The site on this Nudix hydrolase domain-containing protein from Bacillota poses a problem of mixed chemistry. Oily side chains lie among acidic and basic ones, mostly on β-strands, so a binder must cover the nonpolar surface while accommodating the charges around it. Here a 65-residue minibinder makes the attempt.

Target: MFAINDNLHEETLSTSYFYRGRIITVRQDRVRLPGGREAFREVVEHPGAVAVLAIDSNKKVIFVKQHRQPTGKVMLEIPAGKLEANEEPLECAKRELLEETGMQAEKWSSMFSFYPSPGFCDELIYLFKAEGLSRGVPNTEDDEENIELFADTLEKMGKLIRDGKIRDGKTIIAVQYGLLEMQTIKI

Starting binder: GVDVDAIDFESATPVDLIFLLIEDSPTDVVRISRRQMRALDATEAMNAAERRRVFEQLRDENRAQ

In silico complex, binder last:
């Protein structure tokens, strides 16, 4: 019988907070390594997020443009948003799809979750697939009436990724997963 | 552009019509105003001929942009 012994854990000895913003918090942890040496780890705390692969029966995916201040660029992305306090990921996904596209979906599947940058940030992204798209309950805020929507097939989205036109990690992951699902045949 | 004569307006939902507007666009983008969104939503209760008329109106508006 084989057991995997993971002796990589670092014990947190103390924590100092340097910034507490509306979305992120930045801290520094003093840690003890397995060999007894101490080190510092810079950490960004993030509330987590959801992202939605909203796909119709013709395998067309809905996406939006999003200005991303850290890159200084307008990026092409699937619908996504941050979790609110005490909000379950699926409920967040439904809310974000409705807010960004005006749509709801009959069928929701959890795809998986992942850490986009675990070397310094604890953001966890929950990825969902939404199928059976329909119009949702009308938005009560007038300022959101102009919705800009993009849609294309998963294959054409794959080409945009290869051409460097899609550079958002969660969008790349979702599109590639969708493409793999289309090609999967049980053996 | 989409071929309107090939569209099955008898079964088309508001979401189907949105996807068709996007497909008709030369840039694969559609910007939908509040008025246009309400017009699309109203097609759910319409017959096929009425849905076609609404779609063609919105298509022409989008092409004029």
């Amino acid at each position: 019988m084989f057991a995997i012994n993971d002796n990589l854990h670092e014990e947190t000895l103390s924590t100092s907070y340097f910034y507490r913003g509306r979305i992120i918090t930045v801290r520094q942890d003093r840690v003890r390594l397995p060999g007894g040496r101490e080190a510092f780890r810079e950490v960004v705390e993030h509330p987590g997020a959801v992202a939605v692969l909203a796909i119709d029966s013709n395998k067309k995916v809905i996406f939006v443009k999003q200005h991303r201040q850290p890159t200084g660029k307008v990026m092409l992305e699937i619908p996504a948003g941050k979790l609110e306090a005490n909000e379950e990921p699926l409920e967040c996904a439904k809310r974000e799809l409705l807010e960004e596209t005006g749509m709801q979906a009959e069928k929701w599947s959890s795809m998986f979750s992942f850490y986009p940058s675990p070397g310094f940030c604890d953001e966890l992204i929950y990825l969902f697939k939404a199928e059976g798209l329909s119009r949702g309950v009308p938005n009560t805020e007038d300022d959101e009436e102009n919705i800009e929507l993009f849609a294309d097939t998963l294959e054409k989205m794959g080409k945009l990724i290869r051409d460097g036109k899609i550079r958002d990690g969660k969008t790349i992951i979702a599109v590639q997963y969708g493409l793999l699902e289309m090609q999967t045949i049980k053996i | 552009g989409v071929d309107v004569d090939a569209i099955d307006f008898e079964s088309a939902t508001p979401v189907d019509l949105i996807f068709l507007l996007i497909e008709d666009s030369p840039t694969d983008v559609v910007r939908i105003s509040r008025r246009q969104m309400r017009a699309l939503d109203a097609t759910e209760a319409m017959n096929a001929a009425e849905r076609r008329r609404v779609f063609e109106q919105l298509r022409d508006e989008n092409r004029a942009q």

Nothing here is tested at the bench: every structure and every effect on binding is a model's prediction.

The binder starts with two helices against the site and a strand paired with the target's backbone at Ile147 and Leu149. Substitutions always refer to the binder. Each mutant is built from and compared with the template, meaning the best design so far.

Which direction does predicted binding move with F19W+D41E?

Result: Sharply downward. In the template, Phe19 of the first helix nestles among target Asp56, Lys60, Ile62, Leu133 and Ala151, while Asp41 of the second forms a salt bridge with target Arg135. The mutant cannot be placed reliably on the target. Both side chains grow and either might fit poorly, but their effects cannot be separated here.

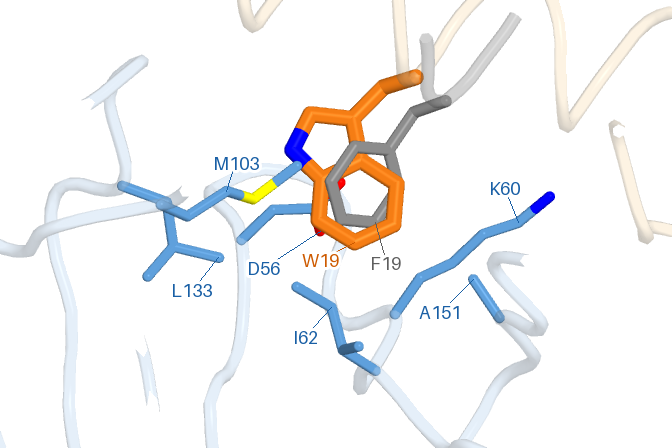
F19W beside target Lys60, Ile62 and Leu133, with the old side chain gray, the new one orange and target residues blue, as in every close-up. Dashes in these pictures mark polar contacts in a single prediction; the text counts only contacts that most of the models share.

Is it correct to say that V15I+S33H is predicted to outperform the template?

Result: Incorrect; it underperforms. Val15, in the first helix, rests against target Met103, Leu133, Ser134 and Arg135, whereas Ser33, on the strand, only grazes target Glu145 and Asn146. No dependable bound structure emerges. Isoleucine may crowd a snug spot, although the histidine could also be responsible.

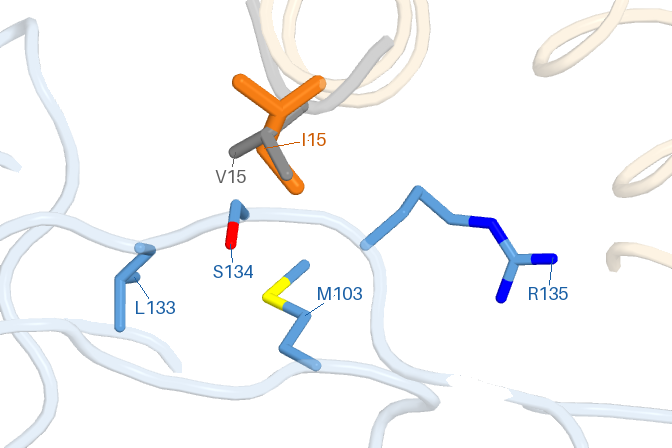
V15I with target Met103, Leu133, Ser134 and Arg135.

What happens to modelled affinity when I18A+E23I is introduced?

Result: It falls steeply, and the binding arrangement becomes uncertain. Alanine removes most of the side chain with which Ile18 touches target Met103, and isoleucine cannot reproduce Glu23's salt bridge to target Lys60. The first helix thus gives up both a nonpolar and an ionic contact, and either loss could matter.

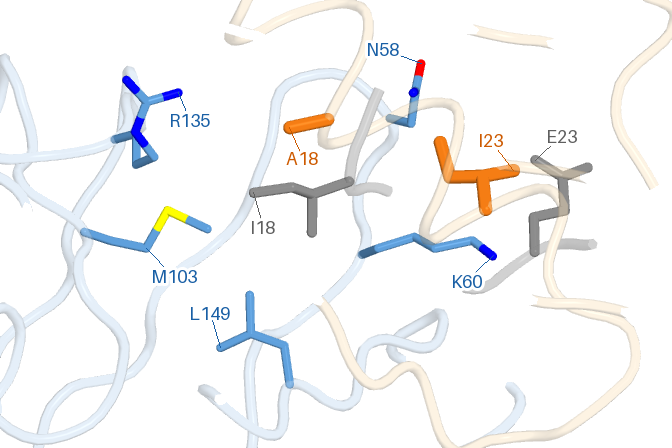
I18A+E23I near target Lys60 and Met103.

Could you say whether I32N is a favourable change for predicted binding?

Result: No, it is strongly unfavourable, with no trustworthy placement of the binder. Ile32 makes a backbone hydrogen bond with target Ile147, which asparagine could in principle retain. The side chain therefore seems to matter too, perhaps because a nonpolar group supports the strand beside the target's oily Ile147 and Leu149.

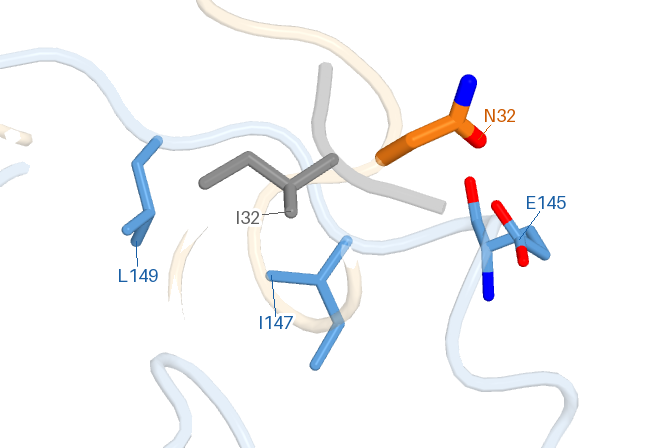
I32N alongside target Ile147 and Leu149.

Does the M37Y mutant gain or lose computed affinity?

Result: It loses a great deal. Met37, in the second helix, lies against target Arg135 and Ile147. The model finds no convincing fit for the mutant, which suggests that a rigid ring with a polar tip is a poor replacement for a flexible, nonpolar chain here.

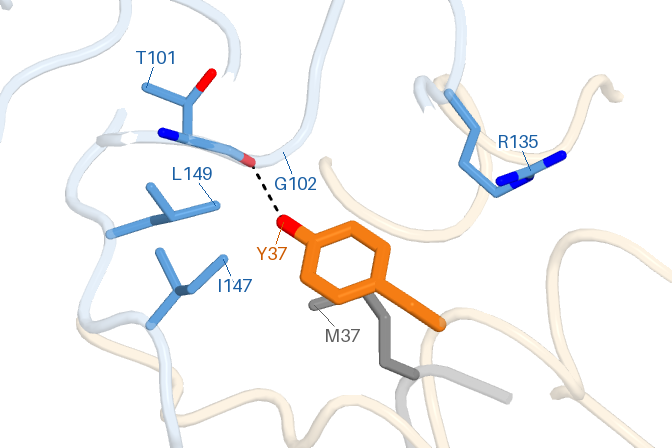
M37Y with target Arg135, Ile147 and Leu149.

Were the binder to carry E23R+D41L, how would its predicted binding compare with the template's?

Result: Likely far worse. Arginine puts a positive charge where Glu23 pairs with target Lys60, and leucine removes the charge with which Asp41 pairs with target Arg135. The complex is too uncertain to inspect. Forfeiting both salt bridges is a plausible cause, though their shares are unknown.

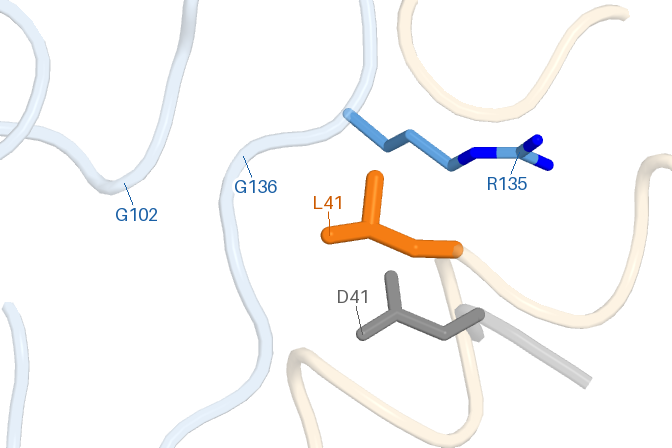
D41L next to target Arg135.

Which way does modelled binding go with S33Y?

Result: Downward. Where Ser33 only brushes target Glu145 and Asn146, tyrosine settles against target Glu144 and Asn146, and binder Arg35 picks up a contact with target Asp143. These additions do not explain the decline, but they show that more contact need not mean a better design.

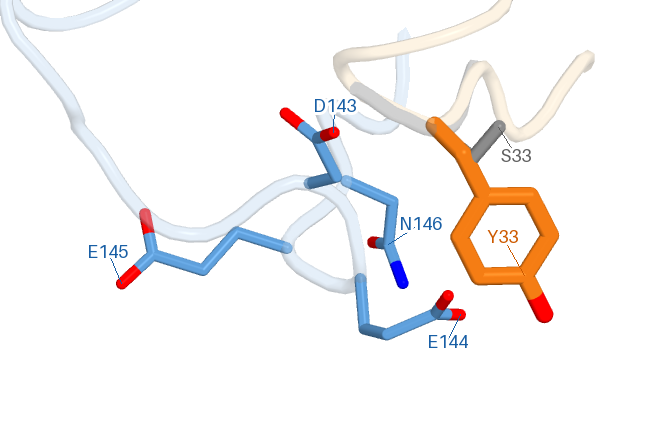
S33Y beside target Asp143, Glu144, Glu145 and Asn146.

Is it correct to expect I22W+I32L to bind better than the template?

Result: Incorrect; it is predicted to do worse, and its position on the target is unresolved. Ile22, in the first helix, touches target Leu149 and Ala151, where tryptophan may be too bulky. Leucine keeps strand position 32 nonpolar beside target Ile147. This pair alone cannot show which substitution hurts.

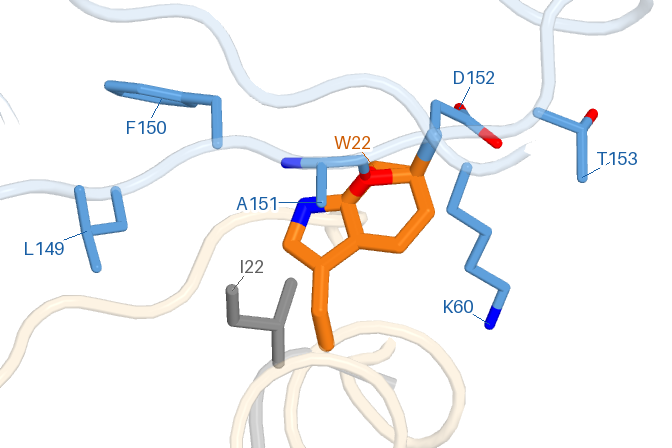
I22W near target Leu149, Phe150 and Ala151.

What becomes of predicted affinity with D28T+M37R?

Result: It drops substantially, with no reliable complex to examine. Threonine removes the charge of loop residue Asp28 from near target Asp152, which in principle eases repulsion. Arginine, however, brings a positive charge to where Met37 meets target Arg135. That mismatch is a reasonable suspect, though threonine may contribute.

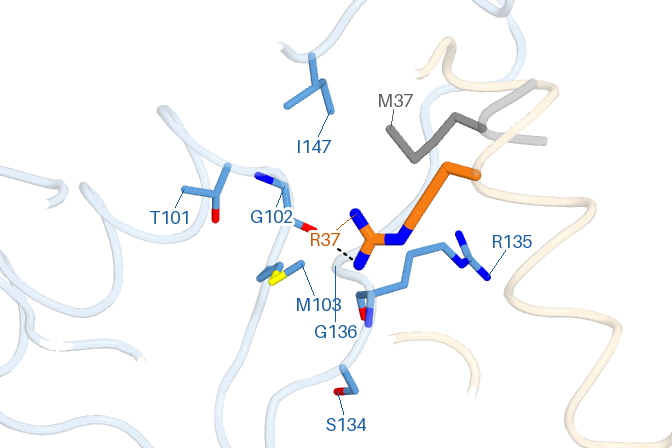
M37R with target Arg135 and Ile147.

Would you call V29F a favourable change for modelled binding?

Result: Yes, favourable. Val29, on the strand, contacts target Glu148 and Phe150. Phenylalanine keeps both and also reaches target Lys65 and Leu149, while binder Asp28 comes to rest against target Phe150. The ring probably covers surface that valine leaves open, including the hydrocarbon stems of the charged residues. This mutant becomes the template.

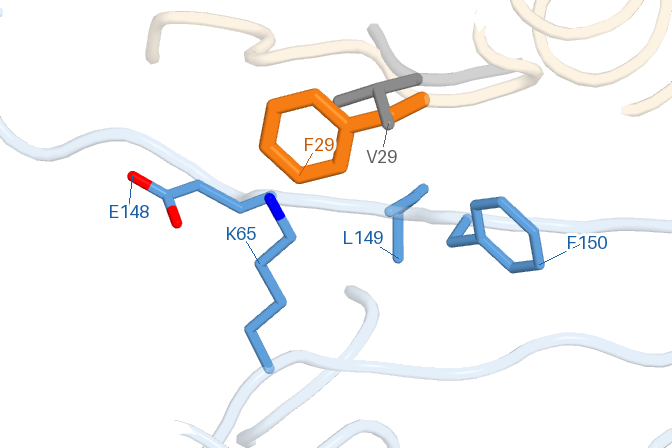
V29F with target Lys65, Glu148, Leu149 and Phe150.

Tell me whether T27D+I32L gains or loses predicted affinity.

Result: It gains affinity. Loop position 27 only skims target Phe150, whether threonine or aspartate, and Leu32 keeps the backbone hydrogen bond to target Ile147. The contacts do not account for the gain, and neither substitution can claim it alone. Leucine is evidently tolerated here, which casts more suspicion on tryptophan in I22W+I32L. Both substitutions join V29F in the template.

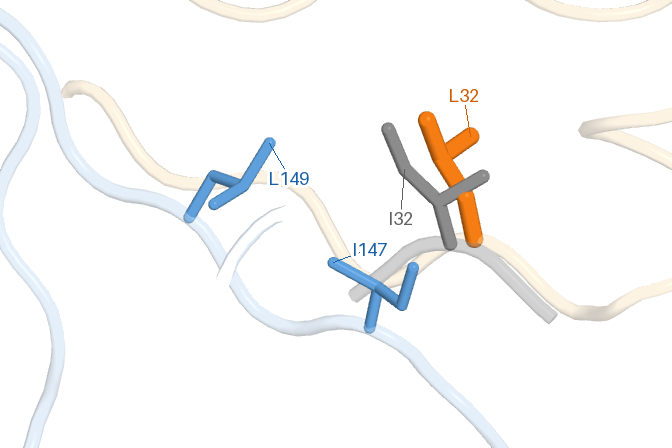
I32L alongside target Ile147 and Leu149.

If the binder carried V15Y+L32K, how would it be expected to fare against the target?

Result: Likely much worse than the template, and the model cannot settle on a bound arrangement. Tyrosine demands far more room than Val15 occupies by target Met103 and Leu133, and lysine puts a charge on the strand beside target Ile147. Either could be at fault, as earlier mutants with a larger residue 15 or a polar residue 32 also decline.

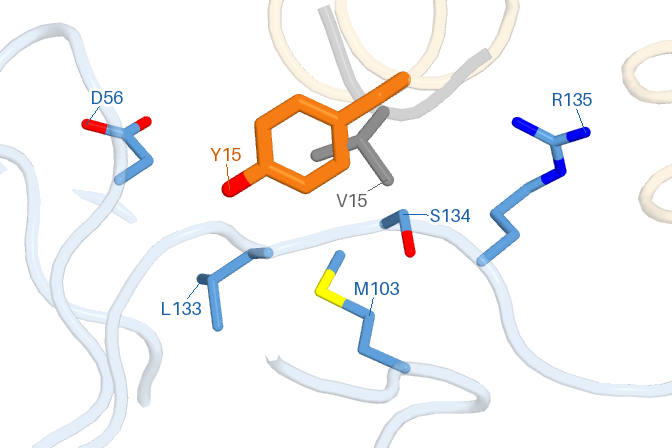
V15Y with target Met103, Leu133, Ser134 and Arg135.

In which direction does D28N move computed binding?

Result: Upward. Asp28 makes a backbone hydrogen bond with target Ala151 but holds its negative charge close to target Asp152. Asparagine keeps that bond, lies against target Phe150 and carries no charge. The gain probably comes from relieving repulsion while preserving the side chain's shape. D28N is carried into the template.

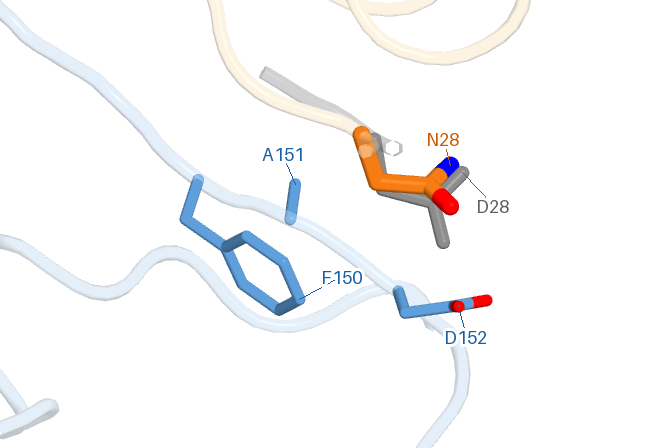
D28N beside target Phe150, Ala151 and Asp152.

Is it correct that I18K beats the template in predicted binding?

Result: Incorrect; it falls far short. Like Ile18, lysine touches target Met103, and it also reaches target Leu149 and hydrogen-bonds to the backbone of target Thr101. Binder Phe19 and Met37 gain contacts with target Met103 and Ile147, respectively. However, target Arg135 loses its contacts with binder Val15 and Met37, and its salt bridge switches from binder Asp41 to Glu44. A positive charge in this largely nonpolar patch appears to unsettle the arrangement around that arginine.

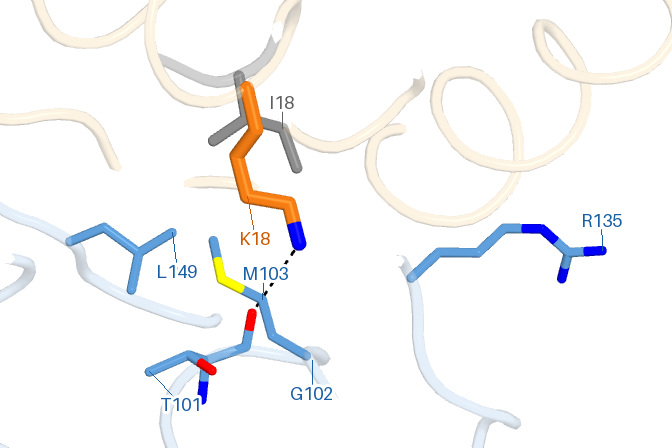
I18K with target Thr101, Met103, Arg135 and Leu149.

What happens to computed affinity when F19Y is introduced?

Result: Affinity falls. Tyrosine touches the same target residues as phenylalanine, namely Asp56, Lys60, Ile62, Leu133 and Ala151, so the contacts offer no explanation. The added hydroxyl may crowd the site or shed water without finding a good hydrogen-bond partner.

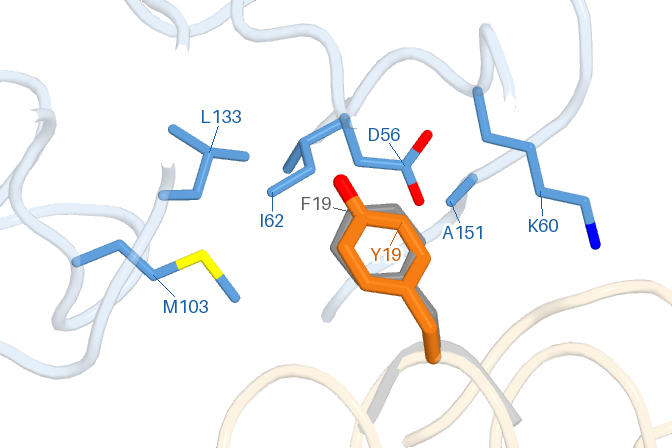
F19Y among target Asp56, Lys60, Ile62, Leu133 and Ala151.

Could you say whether D41E on its own favours predicted binding?

Result: No, it is highly unfavourable. Glutamate keeps the salt bridge to target Arg135 but loses aspartate's close packing against that residue. Its extra methylene may spoil the fit, implying that charge alone is insufficient. This substitution could also account for the earlier decline with F19W+D41E, though that does not clear the tryptophan.

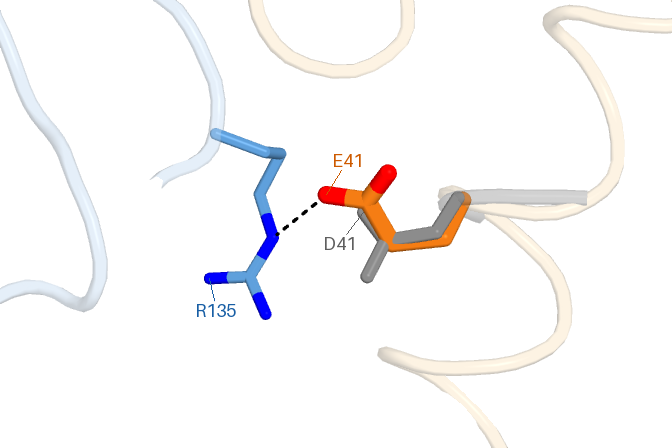
D41E next to target Arg135.

Does P14D+N28T gain or lose modelled affinity?

Result: It loses heavily. Pro14, in the first helix, makes only glancing contact with target Arg135, and aspartate lies more closely against it without forming a salt bridge. Thr28 keeps the backbone bond to target Ala151 but gives up asparagine's contact with target Phe150. That loss, or the removal of proline's backbone constraint, could lie behind the result.

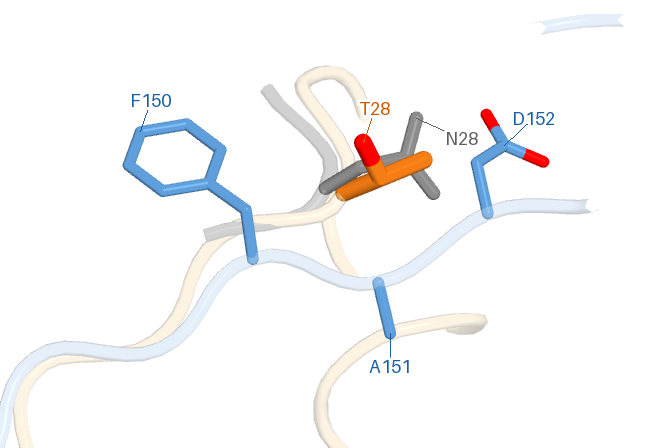
N28T beside target Phe150, Ala151 and Asp152.

The best design overall carries T27D+D28N+V29F+I32L. It is predicted to bind far better than the starting binder, and its interface is modelled with confidence.

Final binder: GVDVDAIDFESATPVDLIFLLIEDSPDNFVRLSRRQMRALDATEAMNAAERRRVFEQLRDENRAQ

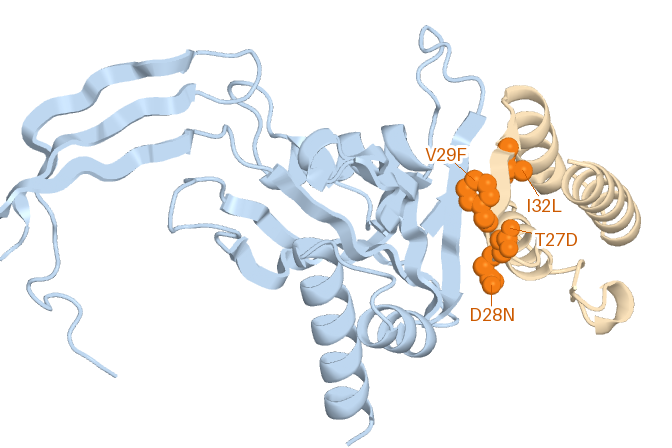
The final complex, with the target pale blue, the binder pale orange and side chains that differ from the start as orange spheres.

The predictions favor a binder whose strand pairs with the target's backbone, with binder Asn28, Val30 and Leu32 bonding to target Ala151, Leu149 and Ile147, respectively. Along this stretch they favor a neutral amide at 28 near target Asp152, an aromatic ring at 29 by target Lys65 and Phe150, and leucine or isoleucine at 32. Binder Arg31 also forms a salt bridge with target Glu148, although no mutant tests it.

On the binder's helices, they favor keeping the nonpolar set: Val15 and Ile18 against target Met103, Phe19 by target Ile62 and Leu133, Ile22 at target Ala151, and Met37 against target Arg135. Two acids complete the interface, binder Glu23 facing target Lys60 and, with stronger evidence, the short Asp41 facing target Arg135.

The single substitutions to avoid are asparagine at 32, lysine at 18, tyrosine at 19, 33 or 37, and glutamate at 41. Larger residues at 15 or 22, threonine at 28 and loss of the acid at 23 also look unpromising, though they appear only in pairs. Overall, the predictions favor preserving the fit of the helices while refining the strand and the loop that leads into it.